Swapping side chains on a minibinder for shikimate kinase

Our target is shikimate kinase from a Lentisphaerota bacterium.

Target sequence: MAKNIVFLGIKHCGKSTQAKLLAQRLQREFLDSDELLVEAYRRQYPEAGSEVSPRLIMQKHGGEFFRQFEAQVIRNFLQDDSGGKVLALGGGVPVNSFLSFEELKQLGVLVYLDVDMETAYRRIAAGGIPPFLAGDDPHGKFQTLFAERTPCYRKLADLHIAVEQEGPAEVLNDLIFDKLRENKLLDI

Starting binder, 67 residues: SKSAYEILFEAFRDYVEAGGVSTPEEAEELLEQLENVKFDFFFDLGFDVDDFDDVLERARELLEELQ

Structure prediction before any mutation:
């Protein structure tokens, strides 16, 4: 069975959209790590009901519990996994201190979708920016706030895709597929 | 260089000291917006919640001193 293909990046980078499209193209199963987390939580805490989300889990149990639980979900996935899936990772998984570099590399072929800060800013700004982050240099503030975490994504990635402008999701998916094929990462 | 949390607090402080908050209601709304950034940082970027809670405490203290 081929290795999983695993998408990293910030929330607005399009990793779930790209993972779904690639999974359809390759006729493989799509998974989302946040959905795995919620499903595992419901199994372990059946009294929680149907309205479970990562935010509600973190609010109820705190951040340390969330990271420990998230790490355990990833480990359980690694234990039971047979490969051949396309996975979108929650943005905090690559920097979760309860997971080792080796455990993250075992997930599969890691693809980093690197959205430029101009595009990221426009997507966030469409939803409203807190007034203390607006001002004379909003791009600089965003660039500084996000820059602390991108080195981890770069270090983990087997393939780095620079997403320089907005466009149809299918065009980016073609590029990702071609890059995976060119680098012989598709069926390893 | 400055951490993302220090930059965030400095931006909050600069806004408040420039007169961005006039009423207790506005202060409460601003703190809620800051807390929403906490969730974005935690889920989207994986920042530690404990470090962010220090930023929230400092922000509350600043608002108390200026009102």
């Amino acid at each position: 069975m081929a290795k999983n293909i695993v998408f990293l990046g910030i929330k607005h980078c399009g990793k779930s959209t790209q993972a779904k499209l690639l999974a359809q193209r390759l006729q493989r199963e799509f998974l989302d790590s946040d959905e795995l987390l919620v499903e595992a939580y419901r199994r372990q805490y059946p009294e929680a009901g149907s309205e479970v989300s990562p935010r509600l889990i973190m609010q109820k149990h705190g951040g340390e519990f969330f990271r420990q639980f998230e790490a355990q979900v990833i480990r359980n996935f690694l234990q039971d996994d047979s490969g051949g899936k396309v996975l979108a990772l929650g943005g905090g998984v690559p920097v979760n201190s309860f997971l080792s570099f080796e455990e993250l590399k075992q997930l599969g072929v890691l693809v980093y979708l690197d959205v430029d800060m101009e595009t990221a800013y426009r997507r966030i700004a469409a939803g409203g920016i807190p007034p203390f982050l607006a001002g004379d240099d909003p791009h600089g503030k965003f660039q500084t706030l996000f820059a602390e975490r991108t080195p981890c994504y770069r270090k983990l990635a087997d393939l780095h895709i620079a997403v320089e402008q907005e466009g149809p999701a299918e065009v980016l998916n073609d590029l990702i597929f071609d890059k995976l094929r060119e680098n012989k990462l598709l069926d390893i | 260089s400055k951490s993302a949390y220090e930059i965030l607090f400095e931006a909050f402080r600069d806004y408040v000291e420039a007169g961005g908050v006039s009423t207790p209601e506005e202060a409460e709304e601003l703190l809620e917006q800051l807390e929403n950034v906490k969730f974005d940082f935690f889920f989207d970027l994986g920042f530690d919640v404990d470090d962010f809670d220090d930023v929230l405490e400092r922000a509350r203290e600043l608002l108390e001193e200026l009102q």

Every structure and binding effect here is computed, not measured.

We begin with Q33N/F41M/G46D, predicted to underperform the starting binder, our incumbent. There, binder Gln33 rests against target Pro130, Phe41 against target Leu145, and the loop residue Gly46 skims target Arg67 and Gly92. An aspartate may crowd that loop, but the new complex cannot be modelled reliably.

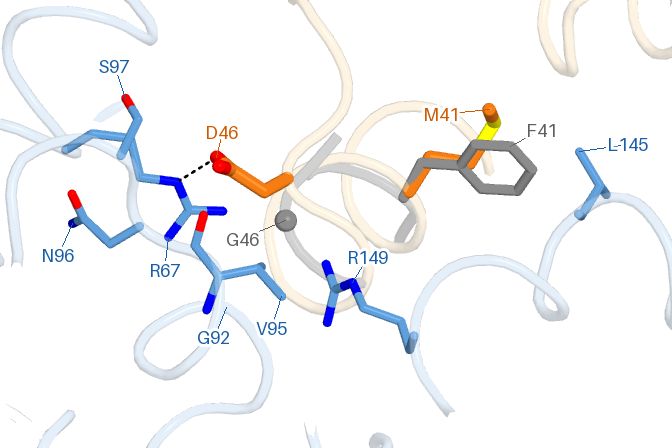
G46D and F41M near target Arg67, Gly92 and Leu145, with old side chains gray, new ones orange and target residues blue. Only one of the repeated predictions is pictured each time, with dashes for its possible hydrogen bonds; only those that persist from model to model count as bonds in the text.

Introduced into the incumbent, I7Q/K38H produces essentially no change in predicted binding. In the binder's first helix, Gln7 loosens isoleucine's contact with target Thr144, while in the second, His38 grazes target Met58 as lysine did. Gains and losses elsewhere may cancel, and the incumbent stays.

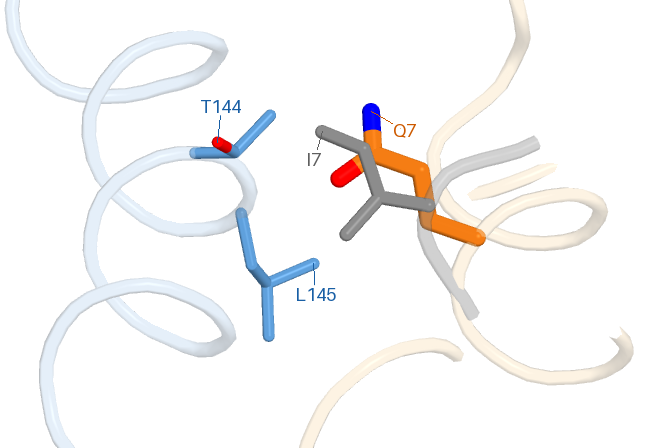
I7Q beside target Thr144 and Leu145.

For L8T/Y15L/F42V, the prediction is a looser binder, with no dependable structure. Binder Leu8 and Tyr15 meet target Phe132, and binder Phe42 nestles among target Met58, Gly63, Phe66 and Arg67. All three replacements are smaller and plausibly cover less greasy surface.

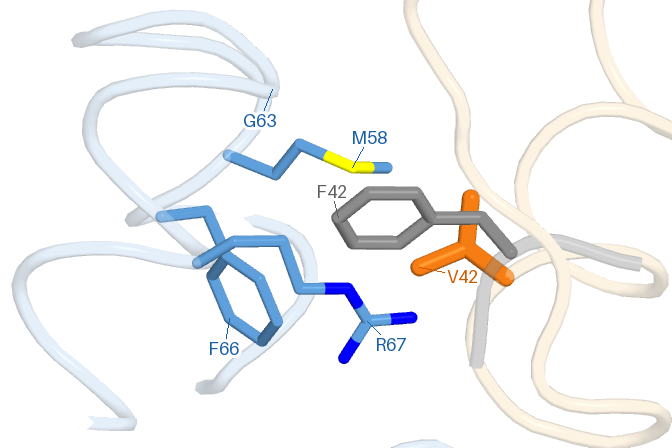
F42V among target Met58, Gly63, Phe66 and Arg67.

Following Y15M/L45I/G46K, the complex is computed to be less stable. The binder gives up its ring against target Pro131 and Phe132, reshapes the leucine touching target Phe146, and puts a positive charge near target Arg67 and Arg149. With the binder's placement uncertain, any of these could be responsible.

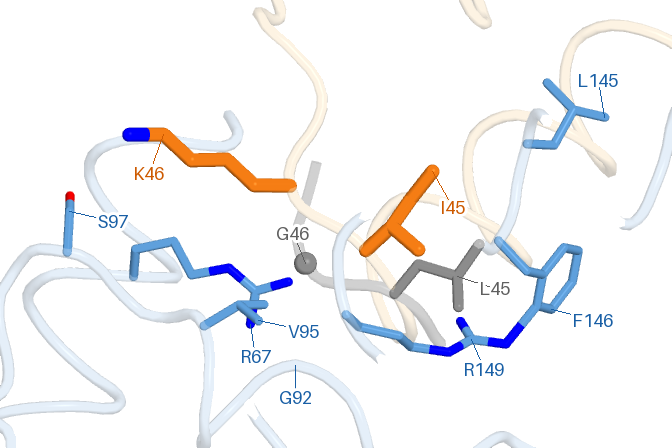
L45I and G46K near target Arg67, Phe146 and Arg149.

With Q33M/G46V/V49R, predicted binding is reduced, and the geometry is unresolved. The binder's contact with target Pro130 changes, its loop loses a flexible glycine, and arginine replaces the valine against target Met58, perhaps a poor neighbor for a charge.

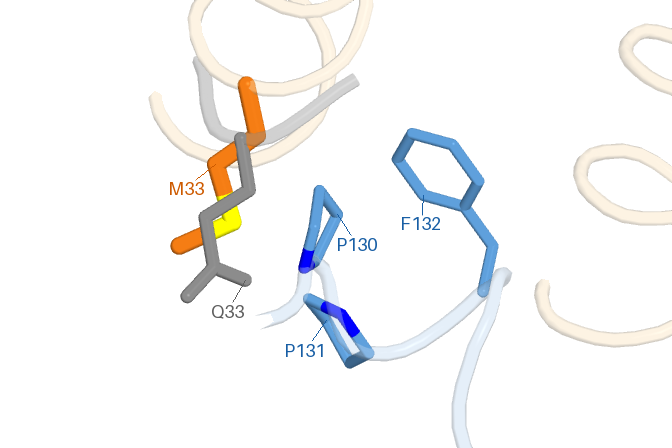
Q33M beside target Pro130, Pro131 and Phe132.

The design carrying Q33V/F42W/D44Y is expected to underperform the incumbent. Tryptophan may be too bulky for the site between target Met58 and Phe66, and tyrosine removes a negative charge beside target Lys11. No trustworthy model separates these from the swap facing target Pro130.

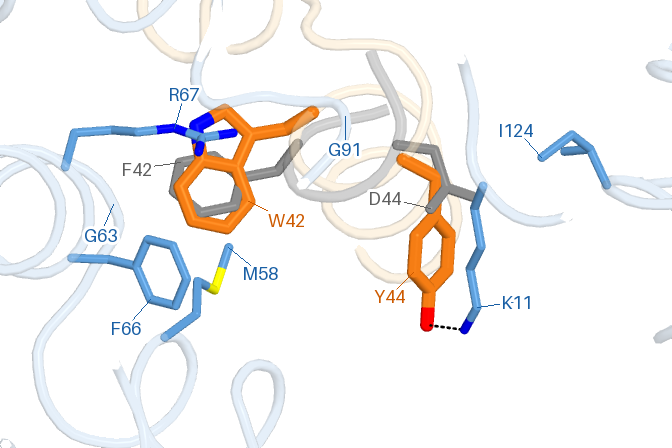
F42W and D44Y with target Lys11, Met58, Phe66 and Arg67.

Introducing F12D/K38W/F42E produces a predicted loss in binding and no settled arrangement. Acids replace the binder rings that meet target Phe132 and Phe66, probably a costly trade, since charges resist leaving water. The tryptophan goes where lysine only brushed target Met58.

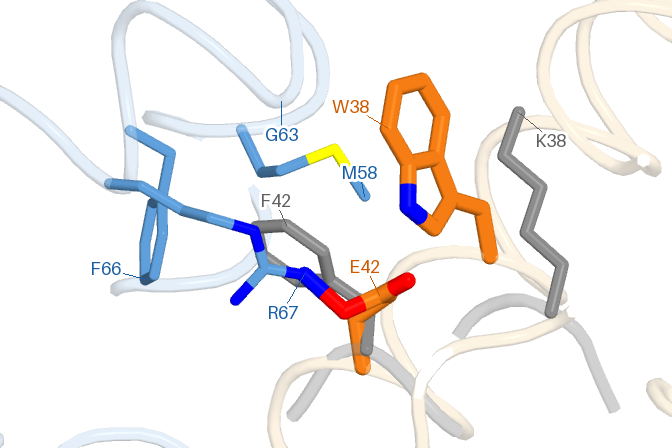
F42E and K38W near target Met58, Phe66 and Arg67.

For Y15K/L34S, we predict a far looser binder. Both original side chains lean on target Phe132, one from each of the binder's first two helices. The new complex is too uncertain to inspect, but polar replacements presumably strip away that hydrophobic cover.

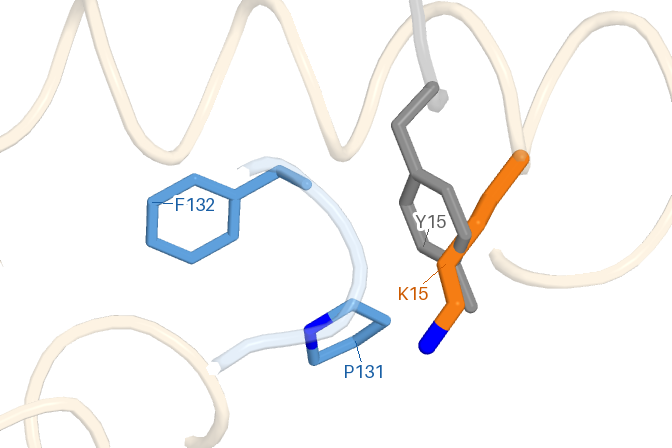
Y15K, laid onto the earlier design's pose, beside target Pro131 and Phe132.

Following F39M/F42Y, the modelled complex is more stable, and this becomes the incumbent. Binder Tyr42 still touches target Met58, Phe66 and Arg67, but now hydrogen-bonds to target Glu70, Asn96 and the backbone of Gly92. A hydroxyl lets a ring reach polar partners while keeping its greasy contacts. Binder Met39 keeps target Arg55 but lets go of Met58 and Gln59, and binder Asp40 and Asp44 gain salt bridges to target Arg55 and Lys11, respectively. The tyrosine is the likelier contributor, though the swaps came together.

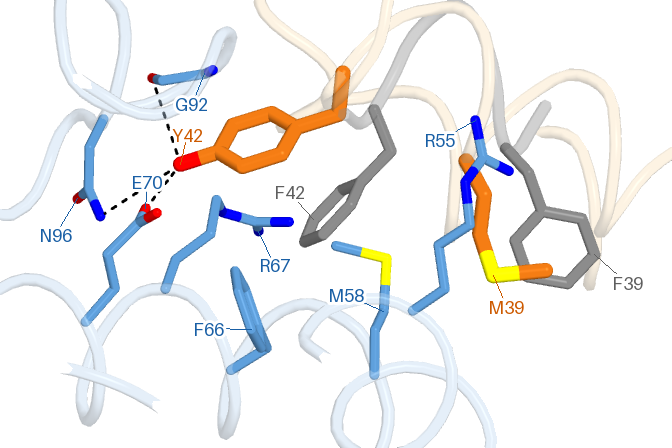
F42Y and F39M with target Arg55, Met58, Glu70, Gly92 and Asn96.

With Y42K/F43Y/D50H, predicted binding is greatly reduced, leaving no credible model. The binder loses the tyrosine ring and hydroxyl, along with the Asp50 charge that paired with target Arg67. It also adds a hydroxyl where Phe43 lies against target Pro54, Met58 and Phe66.

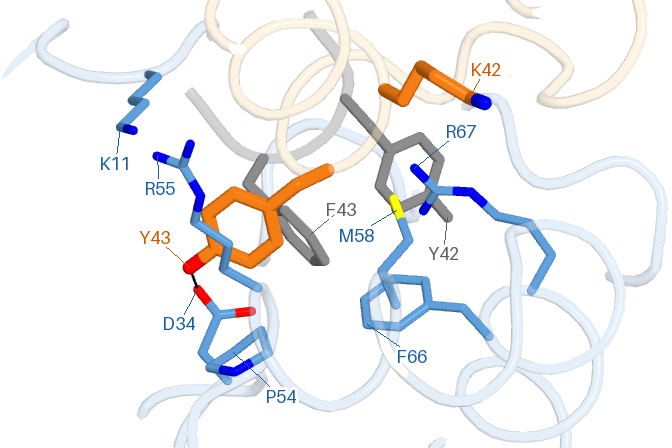
Y42K and F43Y near target Pro54, Met58, Phe66 and Arg67.

The design carrying F41Y/Y42F is predicted to underperform the incumbent by a wide margin. The binder shifts, and Phe42 resumes its original contacts, without the hydrogen bonds to target Glu70, Gly92 and Asn96. Binder Tyr41 keeps target Leu145 but loses Phe132. This supports a role for the hydroxyl at 42, although the second swap may share the blame.

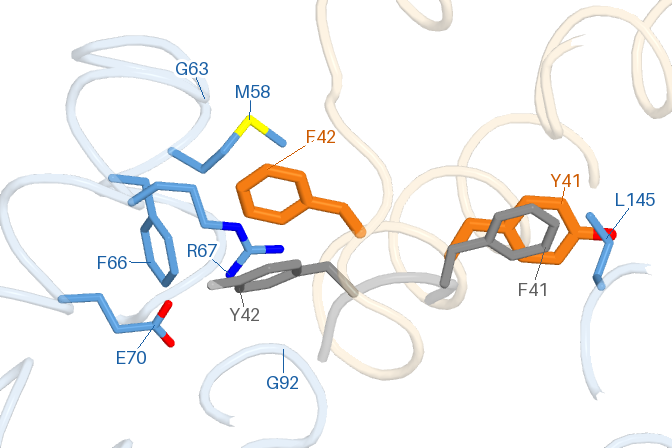
Y42F and F41Y with target Phe66, Glu70, Gly92 and Leu145.

Introduced into the incumbent, F43Y/G46Y produces a large computed loss in binding. Binder Phe43 has largely nonpolar neighbors, where a hydroxyl may go unsatisfied, and the backbone of Gly46 hydrogen-bonds to target Tyr153, perhaps leaving little room for a ring. The altered contacts cannot be established.

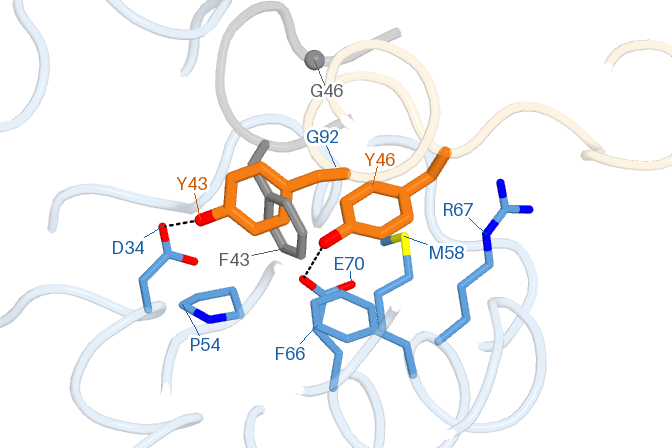
F43Y and G46Y near target Pro54, Met58, Phe66 and Gly92.

For I7E/K38M, the prediction is a tighter binder, so both swaps carry forward. Binder Ile7 had no lasting contact in the incumbent, whereas Glu7 lies against target Leu145. Met38 gives up lysine's faint contacts, while binder Tyr15 and Leu30 regain target Phe132. Better seating may be the reason, but the contacts do not say which swap matters.

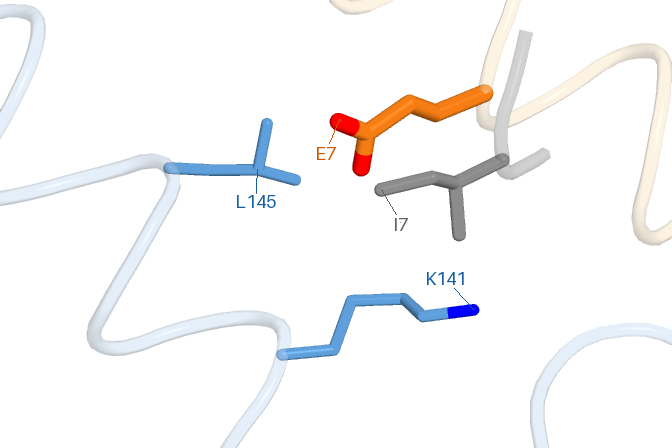
I7E beside target Lys141 and Leu145.

Following Y5T/A11E/D50R, the complex is computed to be more stable, giving a new incumbent. Binder Ala11 hardly reached the target, but Glu11 touches target Leu133 and forms a salt bridge with target Lys141, an attractive though unisolated explanation. Position 5 makes no steady contact either way. Binder Arg50 trades aspartate's bonds with target Arg67 and Ser97 for a backbone hydrogen bond to Arg67, and binder Glu7 now sits near the like-charged target Glu148.

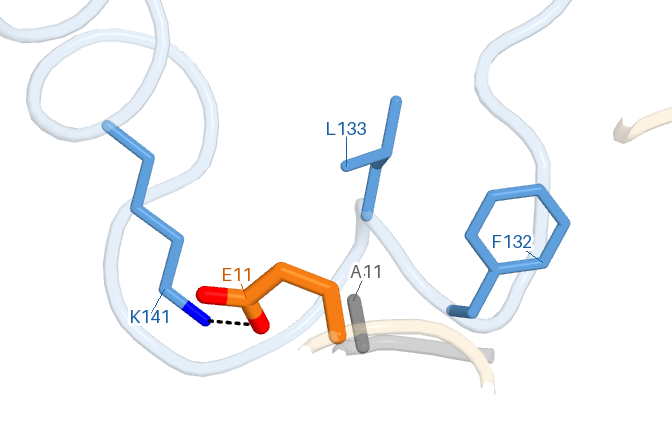
A11E with target Phe132, Leu133 and Lys141.

With K2L/F47L, predicted binding is about unaltered, and we keep the incumbent. Binder Leu2 loses a backbone hydrogen bond to target Arg149, and Leu47 keeps Arg149 but loses target Phe146 and Pro151. Those loop contacts seem dispensable.

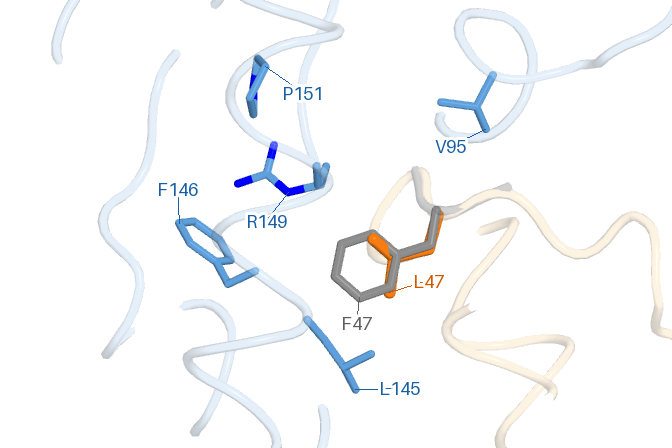
F47L near target Phe146, Arg149 and Pro151.

The design carrying F12Y/E35L/Y42L is expected to fall far short of the incumbent, and its position on the target is unclear. Leucine cannot supply the side-chain hydrogen bonds of binder Tyr42, a plausible cause. But the design also adds a hydroxyl facing target Phe132 and removes a charge near target Gln59.

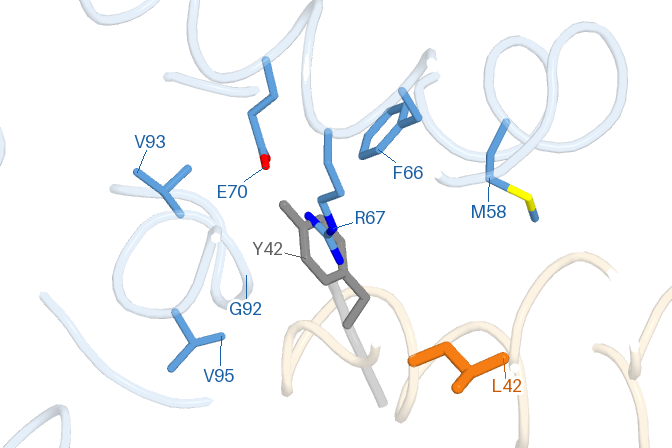
Y42L among target Met58, Phe66, Glu70 and Gly92.

Our best design therefore carries Y5T/I7E/A11E/K38M/F39M/F42Y/D50R, and is predicted to bind far better than the start.

Final sequence: SKSATEELFEEFRDYVEAGGVSTPEEAEELLEQLENVMMDFYFDLGFDVRDFDDVLERARELLEELQ

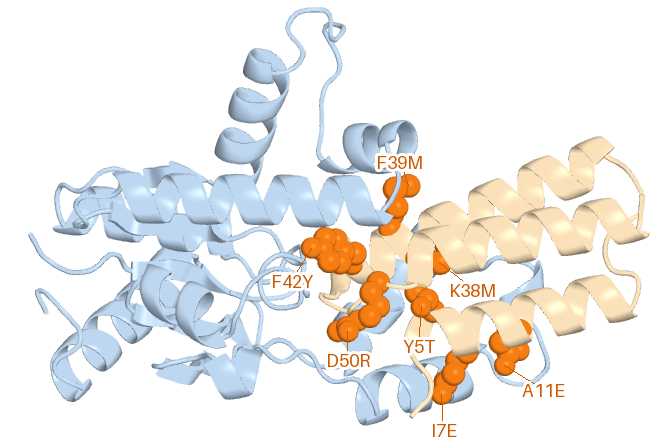
The whole final complex, with the target pale blue, the binder pale orange and side chains that differ from the start as orange spheres.

So what does this target want? The predictions favor tyrosine at binder position 42, its ring against target Met58 and Phe66, with hydrogen bonds to target Glu70, Gly92 and Asn96. Beside it, they favor Phe43 and a glycine at 46. They also favor hydrophobic cover for target Pro131 and Phe132, supplied by binder Leu8, Phe12, Tyr15, Leu30 and Leu34. Around these patches, the best model pairs binder acids with target bases: Glu7 with Arg149, Glu11 with Lys141, and Asp40 and Asp44 with Arg55. Binder positions 2, 38 and 47 look more forgiving.

The predictions argue against replacing Tyr42, adding a hydroxyl at 43 or a side chain at 46, and making the cover over target Phe132 smaller or more polar. Since every design changed several residues at once, each of these preferences remains an inference.